# Mutating a minibinder against L-rhamnose mutarotase

The surface this binder covers is a largely helical patch of L-rhamnose mutarotase from Sphingomonadaceae, where hydrophobic side chains lie among glutamates and arginines. The binder is a helical miniprotein of 72 residues.

Target sequence: MTNSKRLCLALDLRDDAAAIAEYDRIHAAGAVPAPVNANLRSAGIIDMEIWRVANRLVMICEVTETFDGFGQADHSNAEIRAWDVLTSSLQSPIDGADAVGWAEMRRVYNLADQA

Starting binder: MSEELRGHIPFVKTVARFYEKSENKGLKRELAELYLEILEKIKELGKNTKDPEAIKSIKEIEETAKKIRREN

In silico complex, binder last:
Amino acid sequence: MTNSKRLCLALDLRDDAAAIAEYDRIHAAGAVPAPVNANLRSAGIIDMEIWRVANRLVMICEVTETFDGFGQADHSNAEIRAWDVLTSSLQSPIDGADAVGWAEMRRVYNLADQA
Amino acid sequence: MSEELRGHIPFVKTVARFYEKSENKGLKRELAELYLEILEKIKELGKNTKDPEAIKSIKEIEETAKKIRREN
């Protein structure tokens, strides 16, 4: 049986209306290149949602037990490399986080722990 | 448009849009190289196509490639 876990990560976009609009556009249904989606699934990502308010992003994903991070991309594929370049051009590191890209969030409250 | 081309053509056009909007010379050069690399894949996938829409799209992408080459 495959067990899974939830990850929550944060990242900012450049605080620029055009960059924000472009981020939404390239992530619309059907707009992401198939190799990018396939690479995410092959890395052990079962489900992924990205949520935005203003220039702030939160990624909530479900991953397999064998998931070994986001660095498993097929860099021989030009579309995957291009996707990384496009998204990186719109993104901004969160001030104060140690990560250059998506920063894993620390859970600070869980209602289930309160009972 | 054929299944083999359906996903690649819209994305290479997105790469071109980012190329045109970028004011960063390093980023523009990198996007240009990636555009041309993806175009070669598209041409291989579509080399035997008889679909008029695909032929038209590949021609448009090649014209954009000529502009990109001249600028870089």
């Amino acid at each position: 049986m495959t067990n899974s876990k939830r990850l929550c990560l944060a990242l900012d976009l450049r605080d620029d209306a055009a960059a924000i609009a472009e981020y939404d556009r390239i992530h619309a249904a059907g707009a992401v290149p198939a190799p990018v989606n396939a690479n995410l699934r092959s890395a052990g990502i079962i489900d992924m949602e990205i949520w935005r308010v203003a220039n702030r992003l939160v990624m909530i994903c479900e991953v397999t037990e064998t998931f070994d991070g986001f660095g498993q991309a097929d860099h021989s594929n030009a579309e995957i490399r291009a996707w990384d370049v496009l998204t990186s051009s719109l993104q901004s590191p969160i001030d104060g986080a140690d990560a250059v890209g998506w920063a894993e969030m620390r859970r600070v409250y869980n209602l289930a722990d309160q009972a | 448009m054929s299944e083999e081309l359906r996903g690649h053509i819209p994305f290479v056009k997105t790469v071109a849009r980012f190329y045109e909007k970028s004011e960063n010379k390093g980023l523009k050069r990198e996007l240009a190289e990636l555009y041309l690399e993806i175009l070669e894949k598209i041409k291989e996938l579509g080399k035997n196509t008889k679909d008029p829409e695909a032929i038209k799209s590949i021609k448009e992408i090649e014209e954009t490639a000529k502009k990109i080459r001249r600028e870089n």

Every structure and effect on binding described here is a computational prediction, and none has been measured. Each mutant is built on and compared with the template, meaning the best design so far.

## 1. V12I

Binder Val12, in helix 1, has no steady contact with the target. What does the slightly larger isoleucine do?

Prediction: The mutation is harmless but brings no gain, so it is not kept. Ile12 also stays off the target, although binder His8 now touches target Pro35.

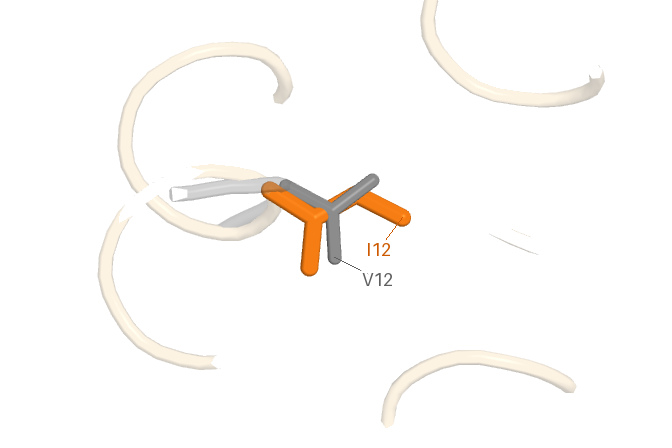
V12I, with the old side chain gray and the new one orange; target residues, blue in close-ups, are too distant to appear here. Each close-up shows one of several predicted models, with close polar atoms joined by dashes; only those that persist from model to model count as bonds in the text.

## 2. L31F and I38Q

In helix 2, binder Leu31 rests on target Val85, and Ile38 on target Ala78 and Glu79. What if the first becomes aromatic and the second polar?

Prediction: The pair is expected to impair binding severely. Phe31 reaches target Val85, Leu86 and Ser89, while Gln38 hydrogen-bonds to the backbone of target Ala78 but leaves Glu79. Crowding by the ring or burial of the amide could outweigh the added contacts.

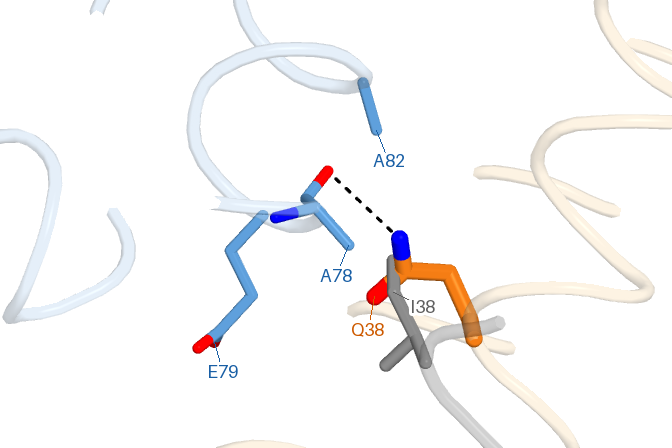
I38Q with target Ala78, Glu79 and Ala82.

## 3. T14N and K21Y

Binder Thr14 grazes target Ile26 and Leu86, while Lys21, also in helix 1, forms a salt bridge with target Glu22 near the like-charged Arg25. How do asparagine and tyrosine compare?

Prediction: The mutant ties with the template, which stays. Asn14 sits against target Ile26, and Tyr21 finds no lasting partner. Losing the salt bridge may be offset by less repulsion or by new contacts elsewhere.

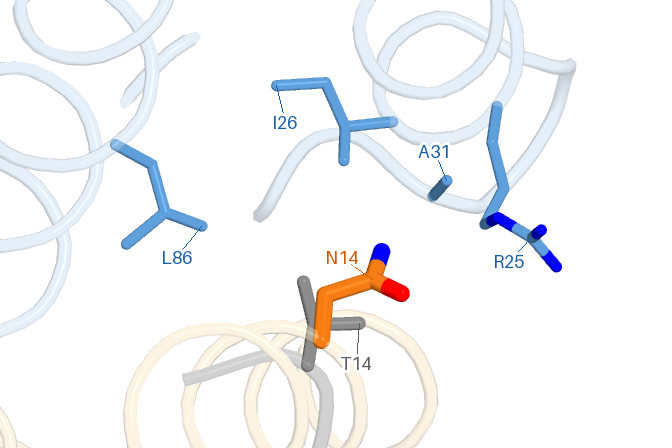
T14N with target Arg25, Ile26, Ala31 and Leu86.

## 4. R17Y and F18Y

In helix 1, binder Arg17 pairs with target Glu22 near Arg25, and Phe18 nestles among target Glu22, Ile26, Leu86 and Leu90. What happens with tyrosine at both positions?

Prediction: This mutant is far inferior by the score. Tyr17 loses touch with the target, and Tyr18 hydrogen-bonds to target Glu22 but leaves Ile26 and Leu90. Binder Lys21 loses its salt bridge too, so both charge pairing and packing probably suffer.

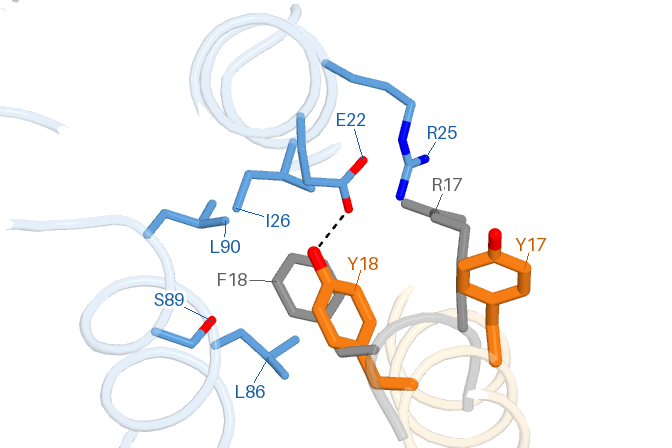
R17Y and F18Y with target Glu22, Arg25, Ile26, Leu86, Ser89 and Leu90.

## 5. K13R

Binder Lys13 lies in helix 1 without engaging the target. Does arginine change anything?

Prediction: Computed binding is about the same, and lysine stays. Arg13 keeps the charge and likewise finds no partner.

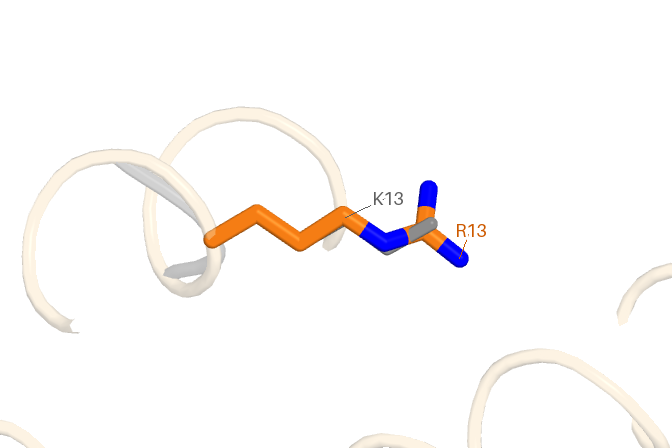
K13R, with no target residue near enough to show.

## 6. F18Y

Binder Phe18 contacts target Glu22, Ile26, Leu86 and Leu90. What does adding a hydroxyl do on its own?

Prediction: It is predicted to destabilize the complex. Tyr18 again gains a hydrogen bond to target Glu22 while losing Ile26 and Leu90, and binder Lys21 again loses its salt bridge. The hydroxyl seems to draw the ring away from its hydrophobic neighbors. The setback is smaller than in mutant 4, suggesting that R17Y adds harm there.

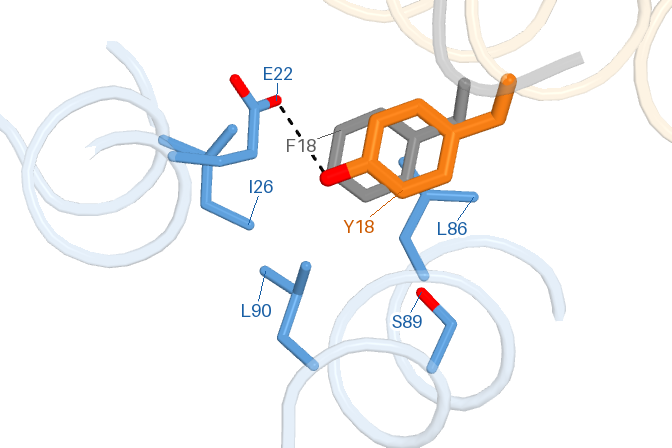
F18Y with target Glu22, Ile26, Leu86, Ser89 and Leu90.

## 7. F18Q

What if the same binder ring, lodged against target Ile26, Leu86 and Leu90, gives way to a flexible glutamine?

Prediction: Modelled binding is greatly impaired. Like tyrosine, Gln18 hydrogen-bonds to target Glu22 and gives up Ile26 and Leu90, and the salt bridge from binder Lys21 disappears. Having no ring to cover the hydrophobic surface may explain the larger loss.

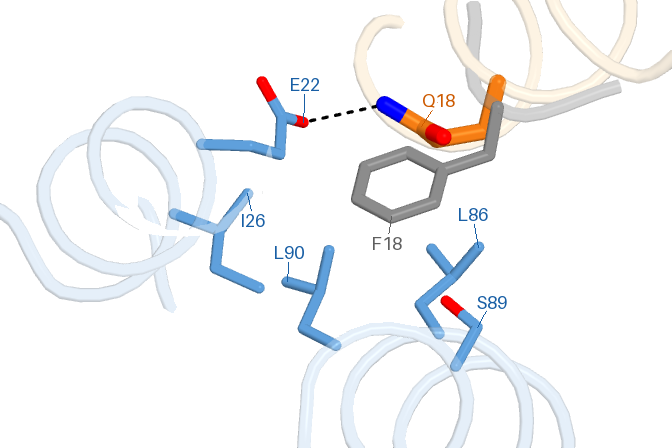
F18Q with target Glu22, Ile26, Leu86, Ser89 and Leu90.

## 8. L34Y

Binder Leu34, in helix 2, lies across target Ala78, Arg81, Ala82 and Val85. How does tyrosine fare here?

Prediction: The swap is harmless, though no improvement, and leucine stays. Tyr34 holds only target Arg81 and Ala82, and binder Glu30 and Leu31 slip off target Val85. Gains elsewhere, including a backbone hydrogen bond from binder Gly7 to target Ala34, may compensate.

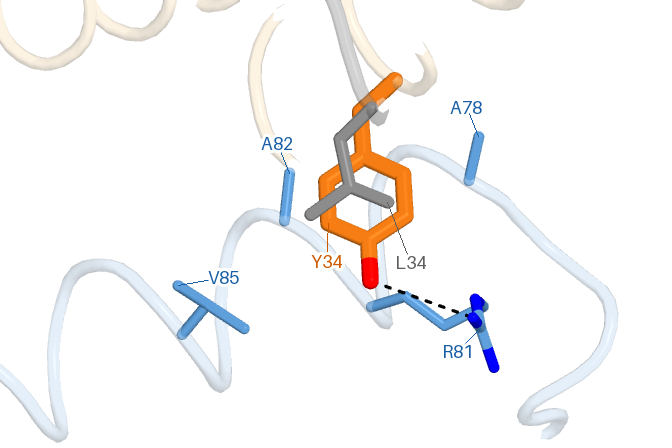
L34Y with target Ala78, Arg81, Ala82 and Val85.

## 9. T14V and L27M

Binder Thr14 only brushes target Ile26 and Leu86, as Leu27 in helix 2 does target Val85 and Ser89. What do valine and methionine make of these positions?

Prediction: Together they are predicted to improve binding, and this mutant becomes the template. Met27 settles onto target Val85 and Ser89, binder Leu31 gains target Leu86, and Val14 remains in light contact. Methionine's reach may fill a gap, and valine may suit nonpolar neighbors better than threonine, but neither mutation is tested alone.

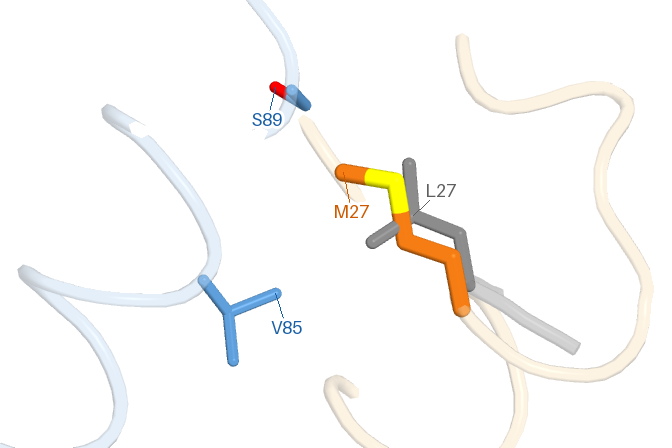
L27M with target Val85 and Ser89.

## 10. L31Y and L34Q

Binder Leu31 now touches target Val85 and Leu86, and Leu34 touches target Ala78, Arg81 and Ala82. What follows when both become more polar?

Prediction: The pair is strongly harmful and is dropped. Tyr31 keeps the same partners, but Gln34 retains only target Ala82, and binder Met27 and Glu30 lose target Val85. Poorer hydrophobic packing along helix 2 is a likely cause, though the blame cannot be divided.

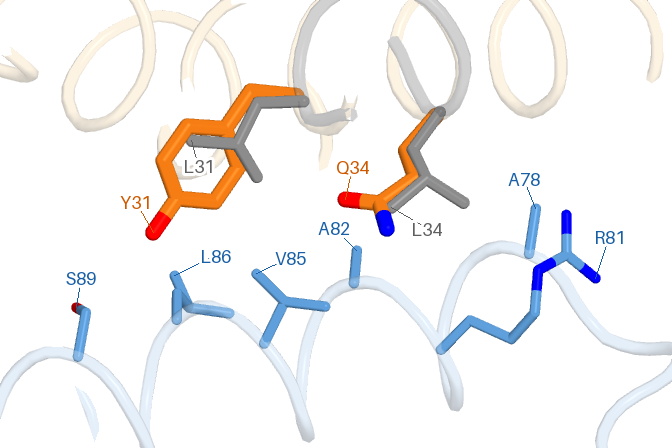
L31Y and L34Q with target Ala78, Arg81, Ala82, Val85, Leu86 and Ser89.

## 11. H8A

Binder His8, in helix 1, leans on target Glu79 and hydrogen-bonds to it. What comes of trimming it to alanine?

Prediction: The mutation is expected to stabilize the complex, and it joins the template. Ala8 hardly reaches target Glu79, which now forms a salt bridge with binder Lys41. Removing the histidine may free the glutamate for a better-suited, charged partner.

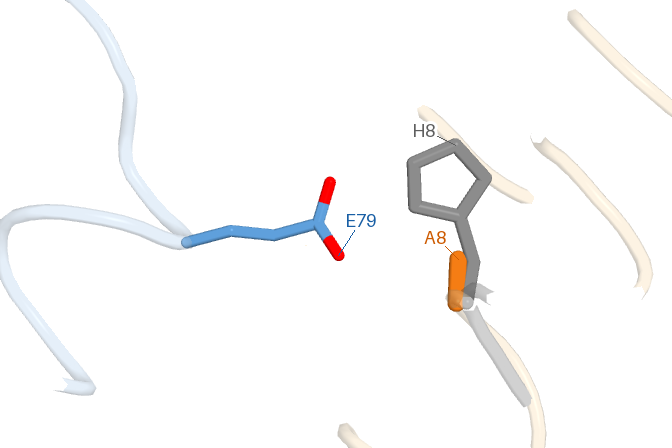
H8A with target Glu79.

## 12. E44K

Binder Glu44, in helix 2, makes no lasting target contact. Does reversing its charge matter?

Prediction: The reversal is neutral and is not carried forward. Lys44 is presumably too far from the target for its charge to count.

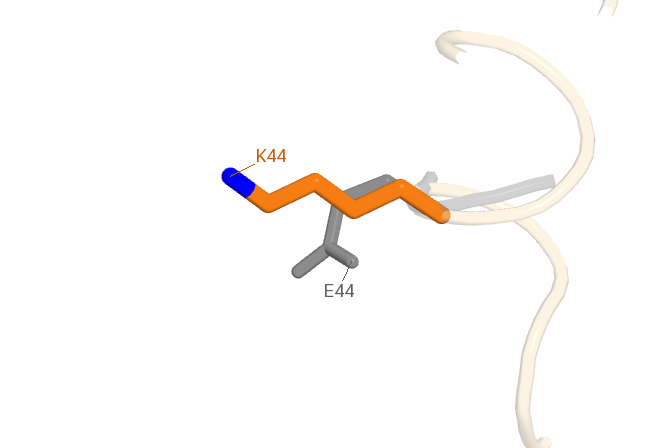
E44K, with no target residue in range.

## 13. V12I

Binder Val12 still lacks a target partner. How does isoleucine do in the updated template?

Prediction: Once again the mutant is level by the score. Ile12 stays outside the interface, and valine is retained.

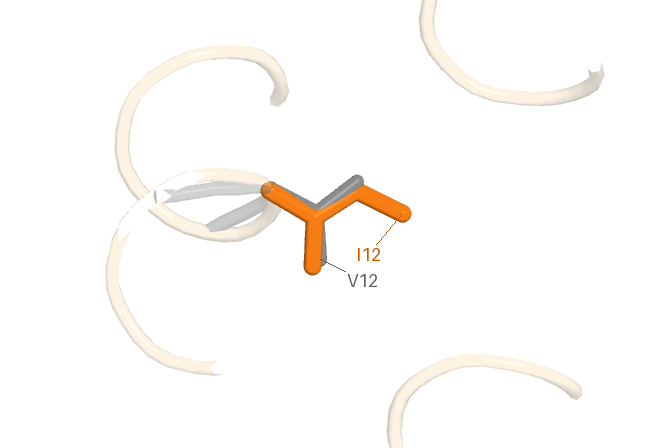
V12I, with no target residue close enough to draw.

## 14. N24D and R29K

Neither binder Asn24, in a loop, nor Arg29, in helix 2, holds on to the target. What do aspartate and lysine bring?

Prediction: Expected binding hardly moves, and the template stands. Neither new side chain engages the target, which probably explains the tie.

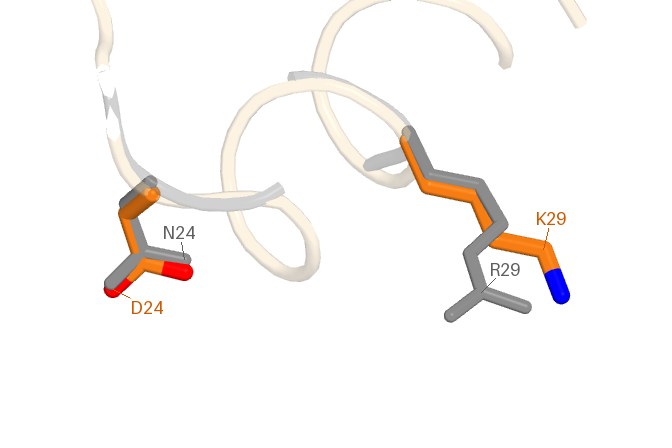
N24D and R29K, with no target residue nearby.

## 15. F11H

Binder Phe11, in helix 1, is surrounded by target Pro33, Glu79, Ala82, Trp83 and Leu86. How does a smaller, polar ring compare?

Prediction: Histidine is inferior by the score and is not adopted. His11 adds a hydrogen bond to the backbone of target Glu79 but loses Ala82 and Leu86. As at binder position 18, the bond apparently fails to repay the lost hydrophobic contact.

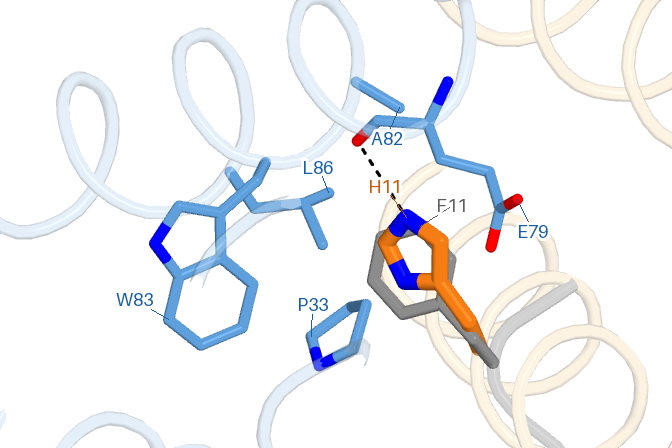
F11H with target Pro33, Glu79, Ala82, Trp83 and Leu86.

## 16. N24D

Binder Asn24 has no regular partner on the target. What does a negative charge in this loop do by itself?

Prediction: It is harmless, with no benefit to keep. Asp24 remains off the interface, and although binder Lys21 is no longer close to target Arg25, that relief makes no evident difference.

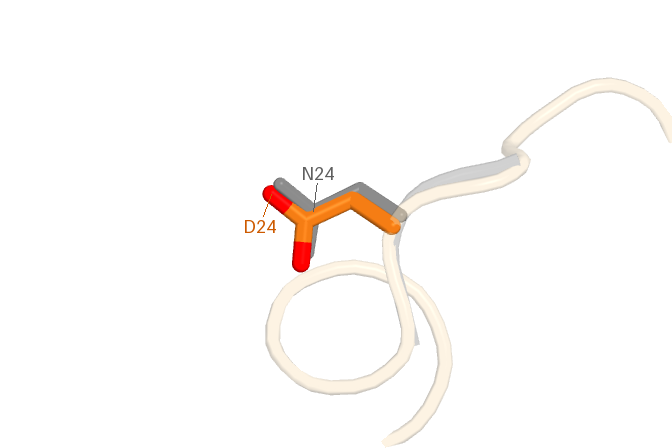
N24D, with no target residue near enough to appear.

## 17. N48Y

Binder Asn48 is another loop residue without steady target contact. What is the effect of a large aromatic side chain?

Prediction: Modelled binding is essentially unchanged, so asparagine stays. Despite its size, Tyr48 gains no hold on the target.

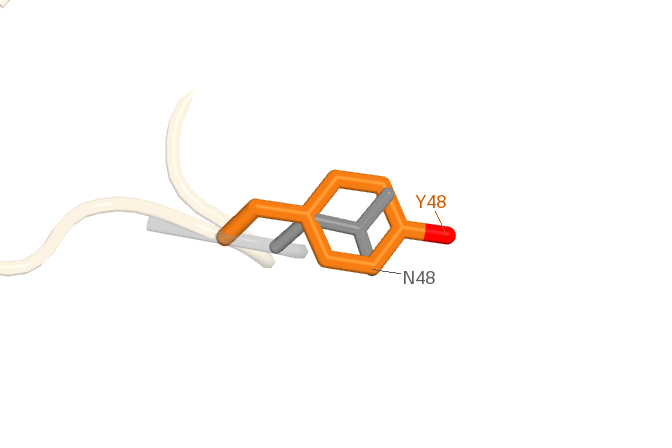
N48Y, with no target residue in view.

## What this target wants from a binder

The best design is mutant 11, which carries H8A, T14V and L27M. It is superior to the starting binder by the score, and its interface is predicted with confidence.

Final binder: MSEELRGAIPFVKVVARFYEKSENKGMKRELAELYLEILEKIKELGKNTKDPEAIKSIKEIEETAKKIRREN

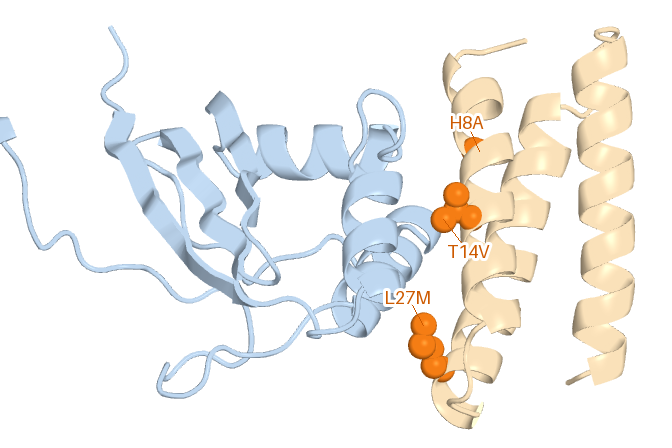
The final complex, with the target pale blue, the binder pale orange and side chains that differ from the start as orange spheres.

The predictions favor two phenylalanines on binder helix 1, both touching target Leu86. Phe11 also covers target Pro33, Ala82 and Trp83, while Phe18 covers target Ile26 and Leu90. On helix 2 they favor a nonpolar row of Met27, Leu31, Leu34 and Ile38, laid along the target helix from Ala78 to Ser89. Met27 is supported only in combination with binder Val14, and position 34 also tolerates tyrosine.

Salt bridges border this core: binder Arg17 and Lys21 with target Glu22, binder Glu37 with target Arg81, and binder Lys41 with target Glu79. Alanine is preferred to histidine at binder position 8, perhaps because it leaves room for that last pair.

The clearest thing to avoid is a more polar side chain at binder position 11 or 18, even one that gains a hydrogen bond. An aromatic at 31 combined with glutamine at 34 or 38 is also strongly disfavored. The mutations tried away from the interface leave predicted binding about where it is.